Engineer: The target is an ABM domain-containing protein from the Terrabacteria group.

Target sequence: MVTVGFLIQFEAKPGKEADVEQELKKALAVVQKEPATIAWFAARMGHSKYVVFDVFPDEEGRQAHFNANAAALQAAGSELFVEGSLVLERVDILAAKLPE

Starting binder: SNPKDLSPQEQFFMMLFNGGKGFSAAEFERIARAALDAVDSEDAKEVVLAALQDFLKQAKAKGDPELIRIAEDLLREHDRRFN

Computed backbone of the complex, before any changes:
Amino acid sequence: MVTVGFLIQFEAKPGKEADVEQELKKALAVVQKEPATIAWFAARMGHSKYVVFDVFPDEEGRQAHFNANAAALQAAGSELFVEGSLVLERVDILAAKLPE
Amino acid sequence: SNPKDLSPQEQFFMMLFNGGKGFSAAEFERIARAALDAVDSEDAKEVVLAALQDFLKQAKAKGDPELIRIAEDLLREHDRRFN
Repeated sequence: MVTVGFLIQFEAKPGKEADVEQELKKALAVVQKEPATIAWFAARMGHSKYVVFDVFPDEEGRQAHFNANAAALQAAGSELFVEGSLVLERVDILAAKLPE
Repeated sequence: SNPKDLSPQEQFFMMLFNGGKGFSAAEFERIARAALDAVDSEDAKEVVLAALQDFLKQAKAKGDPELIRIAEDLLREHDRRFN
């Protein structure tokens, strides 16, 4: 059962869109090893804007995900994202349908 | 806790990511110290260390002596608490 998540948004610098998308695809390999990250979605919205939405059973799982990924996100973002474009919000999961 | 409020470490991360825009030196110190004070695991200890190192890097790039002092003091305190 998932109860909490993160909503993350950012915009790629002009000309860095492919690099951002490659970093998101690489991040999947790390996330696949995280037992408390129940679902994780990285998506493009239009040309250069991105959203990551992920869900966890509880705050401990959410914290473990943040601790495992924060440094990589900071490093990628400082090089690739429009300054000030990163949004990080905690969310409560009100309803979910997940694969069996 | 309130699940919509960011943790102290998440707040520190966001402050650094946004280059500290809209934050006074006192707010920088308060947020960074809160993140340090909230360390409760080996993983959080390492995350906060990396964030403090980035804080010092950003402070040096800005040439801001008050921010440099704050970052250096907090790095010394991290070392004192955990090594």

Analyst: Every structure and every effect on binding here is a computed prediction, not a measurement.

Engineer: Are Gln9→Arg and Glu10→Ser, together in the binder's first helix, bad news for binding?

Analyst: Yes, predicted binding suffers badly. In the starting design, Gln9 only grazes target Phe66, but Glu10 rests against the target's Phe6, Phe66 and Leu88 and forms a salt bridge with its Arg90. The variant has no reliable pose. Short, uncharged serine probably cannot do glutamate's job, though the arginine may share the blame. The starting design remains the parent, the one we build on.

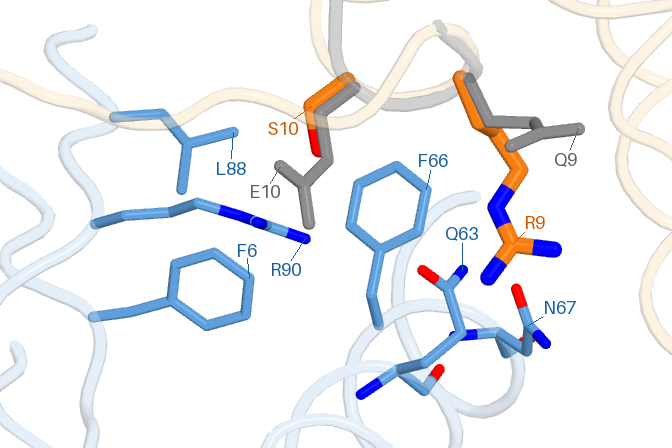
Glu10→Ser and Gln9→Arg laid onto the parent's pose near target Phe66, Leu88 and Arg90, with old side chains gray, new ones orange and target residues blue. Dashes in these pictures mark polar contacts in a single prediction; the description keeps to bonds found in a majority of the models.

Engineer: What would you anticipate from Phe17→Met in helix 1 with Asp54→Ala in helix 3?

Analyst: A large predicted improvement, making this the new parent. Met17 meets the same target residues as the phenylalanine: Gln74, Gly77, Phe81 and Leu86. Ala54 gives up a hydrogen bond to target Gln74, and binder Leu6 slips off target Leu88. The contacts don't explain the gain. Flexible methionine may fit better, or removing a charge may make the binder's surface easier to bury.

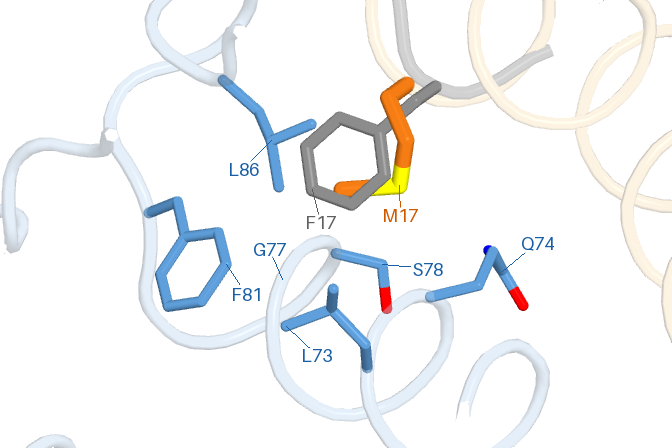
Phe17→Met beside target Gln74, Gly77, Phe81 and Leu86.

Engineer: How does Leu6→Ile, in the binder's opening loop, change affinity?

Analyst: The prediction is that it falls, so the parent stays. Leu6 lies against target Arg90, whereas isoleucine only skims that residue and target Leu88. Binder Pro3 gains a backbone hydrogen bond to target Arg62, which doesn't compensate. These side chains are the same size, so shape probably matters: isoleucine branches closer to the backbone.

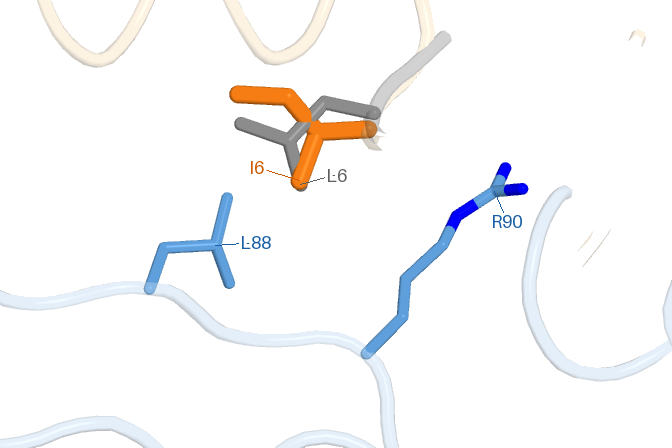
Leu6→Ile near target Leu88 and Arg90.

Engineer: Is pairing Leu6→Lys with Glu10→Asp bad news?

Analyst: Yes, modelled binding drops sharply, and neither swap is kept. Lys6 loses leucine's contact with target Arg90 and finds no lasting partner. Asp10 keeps the salt bridge but, being a carbon shorter, no longer covers target Phe6, Phe66 and Leu88. Binder Asp5 also loses its backbone hydrogen bond to target Arg90, and binder Met14 leaves target Val87. Charge alone may be insufficient at position 10, although the lysine clouds that reading.

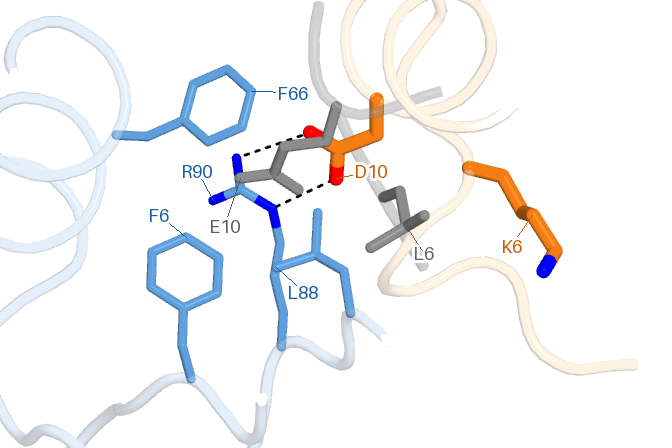
Glu10→Asp and Leu6→Lys with target Phe6, Phe66, Leu88 and Arg90.

Engineer: If you tried Glu10→Lys with Met17→Asn, what would you expect?

Analyst: A steep predicted decline, so the parent stands. With no trustworthy pose, I can only reason from the old contacts. Lysine would put a positive charge beside target Arg90, where glutamate forms a salt bridge. Asparagine would offer a short, polar group to the target's oily Phe81 and Leu86. Either could be costly.

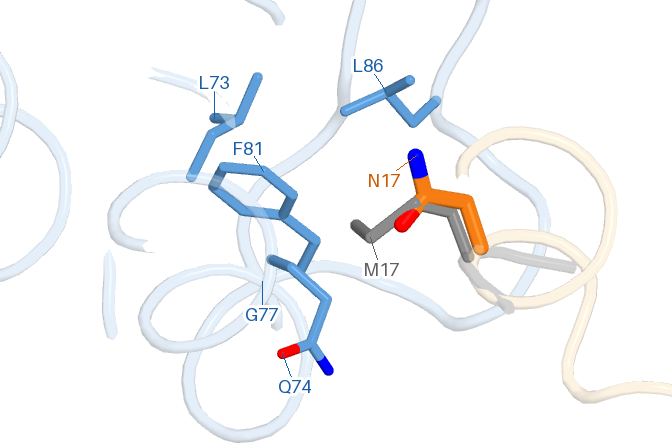
Met17→Asn laid onto the parent's pose, near target Gln74, Phe81 and Leu86.

Engineer: What does Ser7→Gly, in the opening loop, do to affinity?

Analyst: It is predicted to leave it about the same. Serine only brushes target Gln63 and Arg90, and glycine still brushes Arg90. The small hydroxyl side chain apparently contributes little, so there is little to lose. The parent keeps serine.

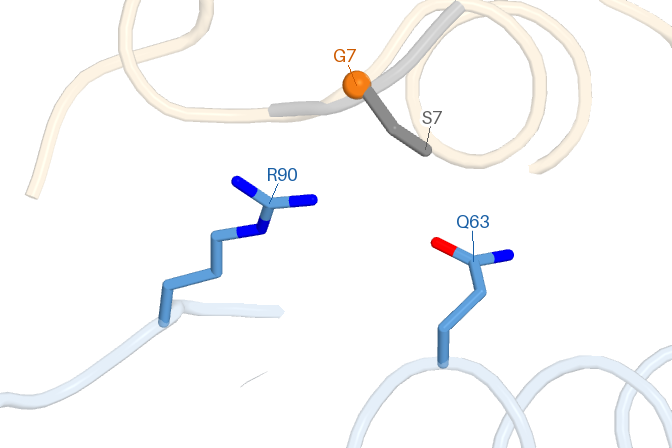
Ser7→Gly near target Gln63 and Arg90.

Engineer: Real talk, are Glu10→Leu and Val47→Leu bad news?

Analyst: Yes, computed binding is far worse, and both are dropped. The variant's placement is too uncertain to read contacts from. Leucine at 10 offers hydrophobic surface but cannot pair with the charge of target Arg90. In helix 3, Val47 sits against target Asn67, where a larger side chain might crowd. I suspect the salt bridge, but the effects can't be separated.

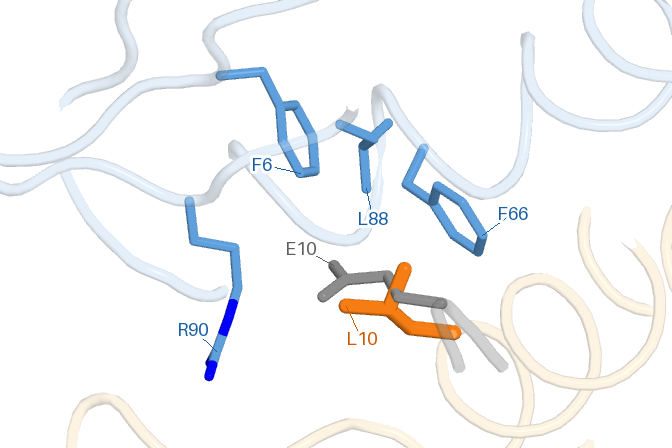
Glu10→Leu with target Phe6, Phe66, Leu88 and Arg90.

Engineer: What outcome would you anticipate for Leu6→Val alone?

Analyst: A large decline in predicted binding, so leucine stays. Valine hardly reaches target Arg90, which leucine leans on, and binder Met14 loses contact with target Val87. Like isoleucine, valine branches next to the backbone, and it is shorter too. Both results suggest that this spot favors leucine's bulk farther out.

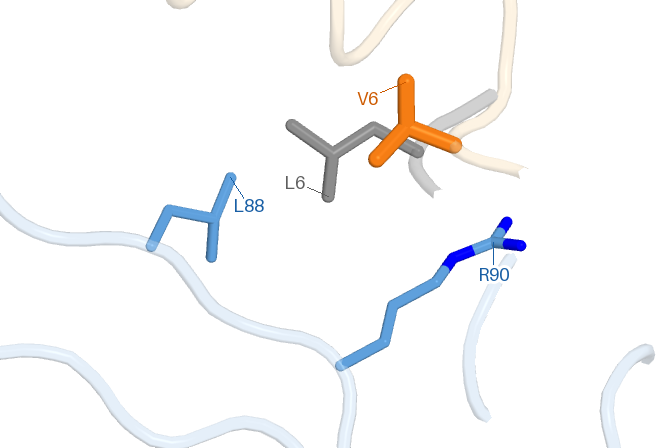
Leu6→Val near target Leu88 and Arg90.

Engineer: How does affinity respond to Met17→Phe plus Gly20→Asp?

Analyst: It is expected to go down, and the parent is unchanged. The restored ring keeps methionine's contacts and adds target Leu73, while binder Asp5 loses its backbone hydrogen bond to target Arg90. Position 20, in a binder loop, has no settled target contact either way. This fits a preference for methionine at 17, but replacing a flexible glycine could also strain the loop.

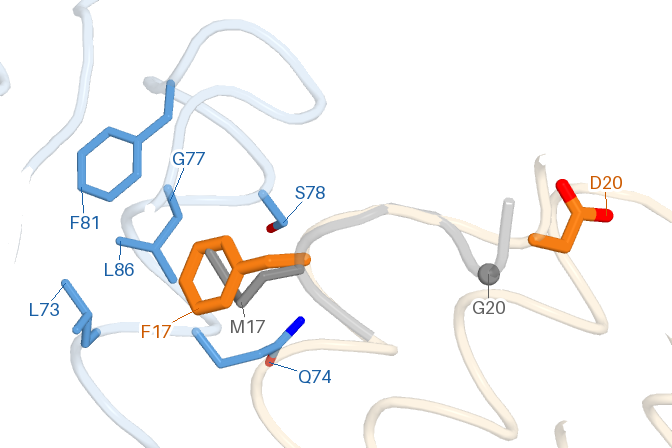
Met17→Phe and Gly20→Asp, with target Leu73, Gln74, Phe81 and Leu86.

Engineer: Is Ser7→Leu with Asp43→Gly bad news for binding?

Analyst: No, good news: predicted binding rises, and this becomes the parent. Leu7 settles against target Gln63 and Arg90, which serine only grazes. In helix 3, Gly43 gives up most of aspartate's contact with target Asn67. Binder Ser1 gains a backbone hydrogen bond to target Glu89, and binder Leu6 regains target Leu88, though binder Glu10 now sits near the like-charged target Glu59. A better-seated loop is plausible, but neither swap is isolated.

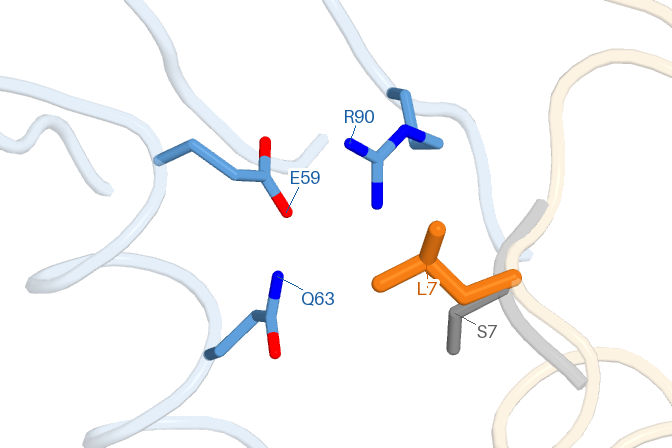
Ser7→Leu beside target Glu59, Gln63 and Arg90.

Engineer: What would you expect from Phe28→Gln in helix 2?

Analyst: A predicted improvement, and it is carried forward. Neither side chain holds a contact with the target, and binder Gln9 actually loses its packing against target Phe66, so the contacts offer no explanation. Trading an aromatic ring for a polar amide may act through the binder's own fold.

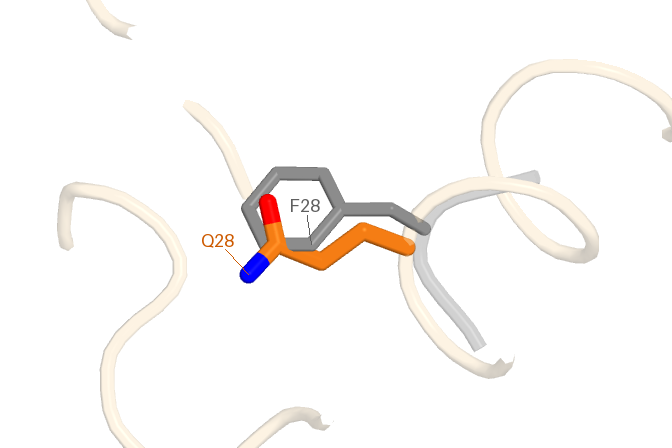
Phe28→Gln, with no target residue close enough to draw.

Engineer: How do Leu6→Pro and Glu10→Trp change affinity?

Analyst: They lower it greatly in the prediction, so neither stays. Pro6 meets target Glu59 and Gln63 in place of Arg90. Trp10 touches target Leu88 and Arg90 but loses the salt bridge, along with target Phe6 and Phe66. The binder's Ser1, Leu7 and Met14 also lose target Glu89, Gln63 and Leu86, respectively. A rigid proline and a bulky ring may together displace this whole stretch.

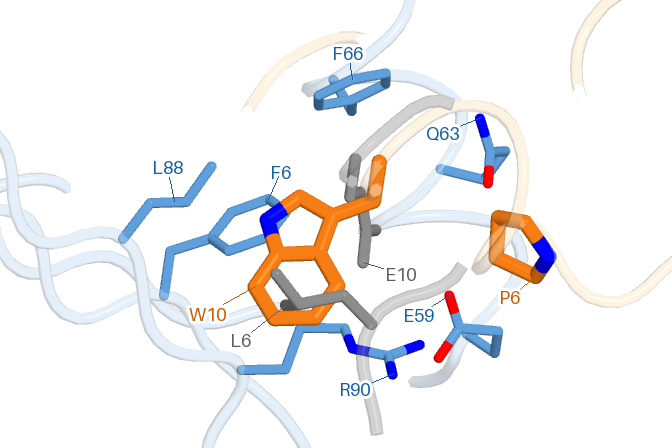
Glu10→Trp and Leu6→Pro among target Phe6, Glu59, Gln63, Phe66, Leu88 and Arg90.

Engineer: Are Phe13→Trp in helix 1 and Gln58→Lys in helix 3 bad news?

Analyst: Yes, modelled binding suffers, and the parent holds. Phe13 nestles among target Phe66, Ala70, Leu73, Gln74, Leu86 and Leu88. Tryptophan loses Gln74 but hydrogen-bonds to the backbone of Ala70. Lys58 loses glutamine's faint touch on that same Gln74. The binder's Gln9, Met14 and Met17 all gain contacts, so more contact need not mean a better fit. The larger ring may sit awkwardly, though lysine could contribute.

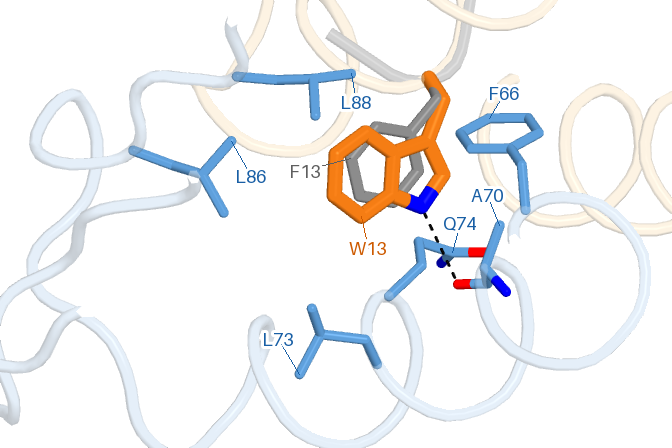
Phe13→Trp among target Phe66, Ala70, Leu73, Gln74, Leu86 and Leu88.

Engineer: If you tried Ala51→Leu in helix 3, what would you anticipate?

Analyst: An improvement in computed binding, giving a new parent. Alanine has no consistent target contact, while leucine just reaches target Ala71 and Gln74. Binder Gln9 also returns to target Phe66. The longer hydrophobic side chain may fill space at the interface's edge, though such light contact makes that tentative.

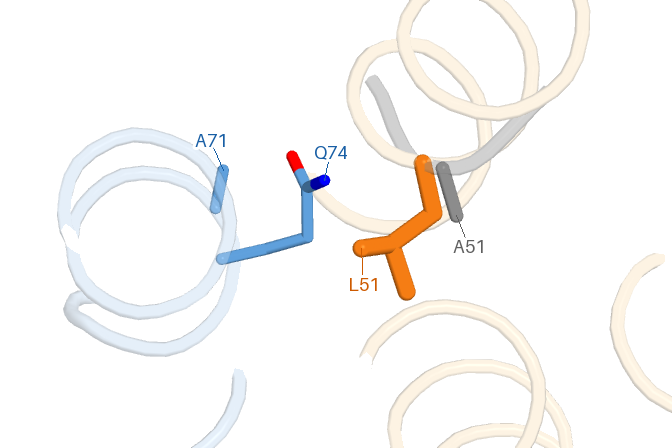
Ala51→Leu near target Ala71 and Gln74.

Engineer: How does Gln9→Met in helix 1 affect affinity?

Analyst: Predicted affinity is essentially unchanged, so glutamine stays. Both side chains lie against target Phe66, and closer contact between binder Leu51 and target Gln74 brings no clear benefit. Glutamine and methionine have similar reach, which may matter more here than polarity.

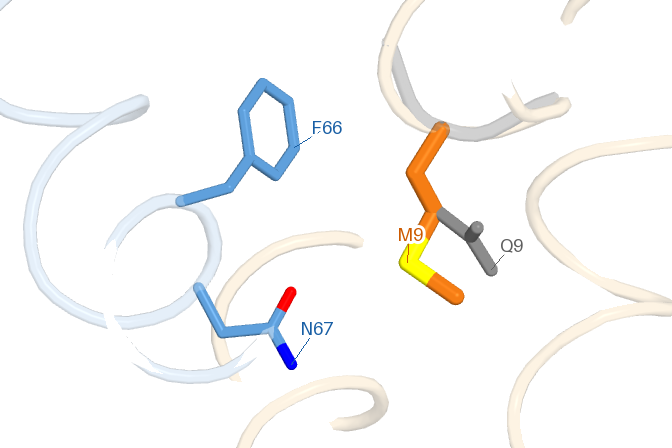
Gln9→Met beside target Phe66 and Asn67.

Engineer: Is Gly43→Ser with Ala44→Tyr, both in helix 3, bad news?

Analyst: Yes, binding is predicted to weaken, and both are left behind. The parent's small residues only skim target Asn67. Ser43 presses against it and forms a hydrogen bond, while Tyr44 contacts target Asn67 and Gln63 and hydrogen-bonds to the latter. Those gains don't explain a decline. Perhaps the new bonds fail to repay the cost of stripping water from polar groups.

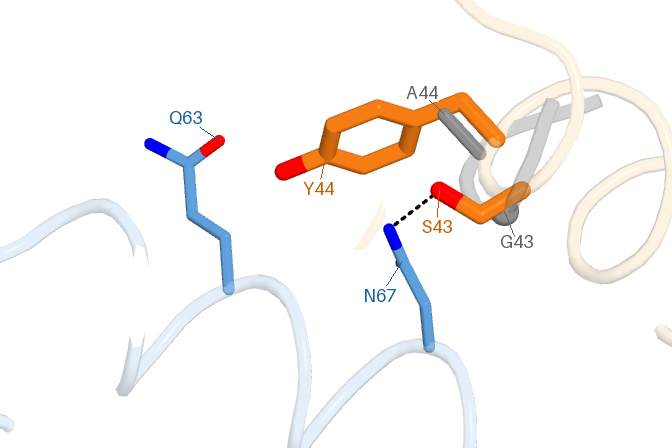
Ala44→Tyr and Gly43→Ser beside target Gln63 and Asn67.

Engineer: What would you expect from Leu7→Gln combined with Phe13→Trp?

Analyst: A predicted decline, so we keep the parent. Gln7 only grazes target Glu59, Gln63 and Arg90, where leucine sits snugly against Gln63 and Arg90. Trp13 again trades target Gln74 for a hydrogen bond to the backbone of target Ala70. Binder Met17 gains target Leu73, and binder Asn18 bonds to the backbone of target Gly84. Both Trp13 variants fare worse, which casts suspicion on it, but each carries another swap.

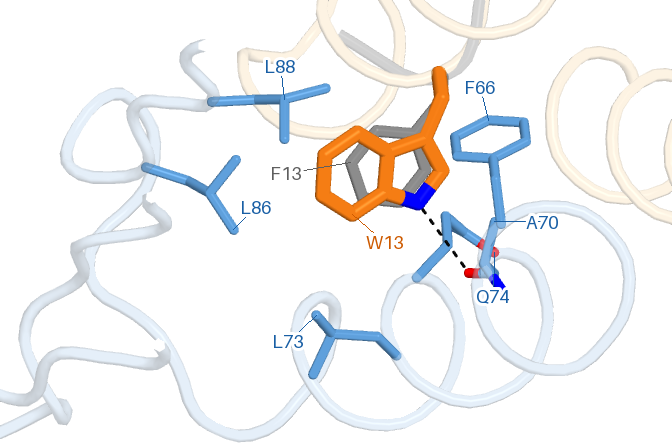
Phe13→Trp with target Phe66, Ala70, Leu73, Gln74, Leu86 and Leu88.

Engineer: How does Pro3→Trp, in the opening loop, change affinity?

Analyst: It is expected to make no real difference, and proline stays. Neither residue keeps in contact with the target. A large aromatic side chain presumably adds little when it has no surface to rest on.

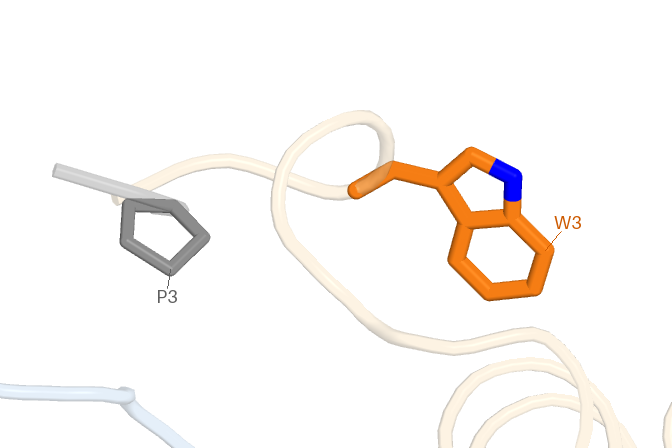
Pro3→Trp, with the old binder laid onto the new pose and no target residue close enough to draw.

Engineer: Which design comes out best overall?

Analyst: The Ala51→Leu variant, which also carries Ser7→Leu, Phe17→Met, Phe28→Gln, Asp43→Gly and Asp54→Ala. It is predicted to bind far better than the starting design, and its interface is modelled with confidence.

Final binder: SNPKDLLPQEQFFMMLMNGGKGFSAAEQERIARAALDAVDSEGAKEVVLALLQAFLKQAKAKGDPELIRIAEDLLREHDRRFN

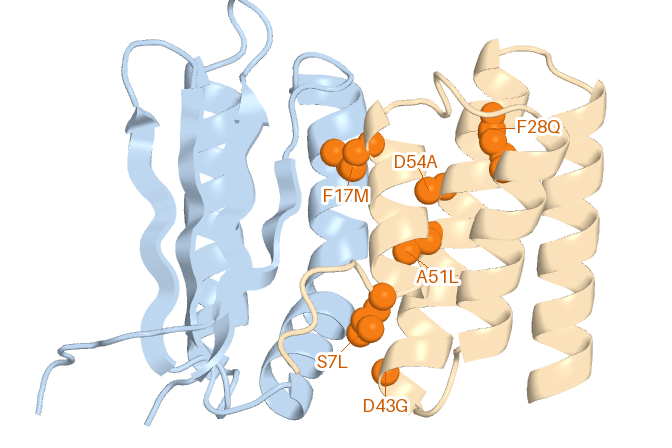
The whole final complex, with the target pale blue, the binder pale orange and side chains that differ from the start as orange spheres.

Engineer: So what does this target want from a binder?

Analyst: The predictions favor an interface carried by helix 1 and the loop before it. Binder position 10 suits glutamate, which both pairs with target Arg90 and reaches target Phe6, Phe66 and Leu88. The binder's Phe13, Met14 and Met17 cover the hydrophobic surface formed by target Phe66, Leu73, Phe81, Leu86 and Leu88. Leucines at binder positions 6 and 7 rest against target Arg90, with the cleaner evidence at 6.

Around that core, binder Lys21 pairs with target Glu83 and binder Val47 meets target Asn67, though neither is tested alone. Single swaps favor leucine at binder position 51 and glutamine at 28, away from the target, while position 9 accepts glutamine or methionine.

The predictions argue against isoleucine or valine at binder position 6. From paired swaps, they also caution against replacing Glu10, putting tryptophan at 13 or asparagine at 17, and enlarging 43 and 44 together. They favor a preserved salt bridge surrounded by well-fitted hydrophobic side chains, and they do not reliably reward extra bulk or extra hydrogen bonds.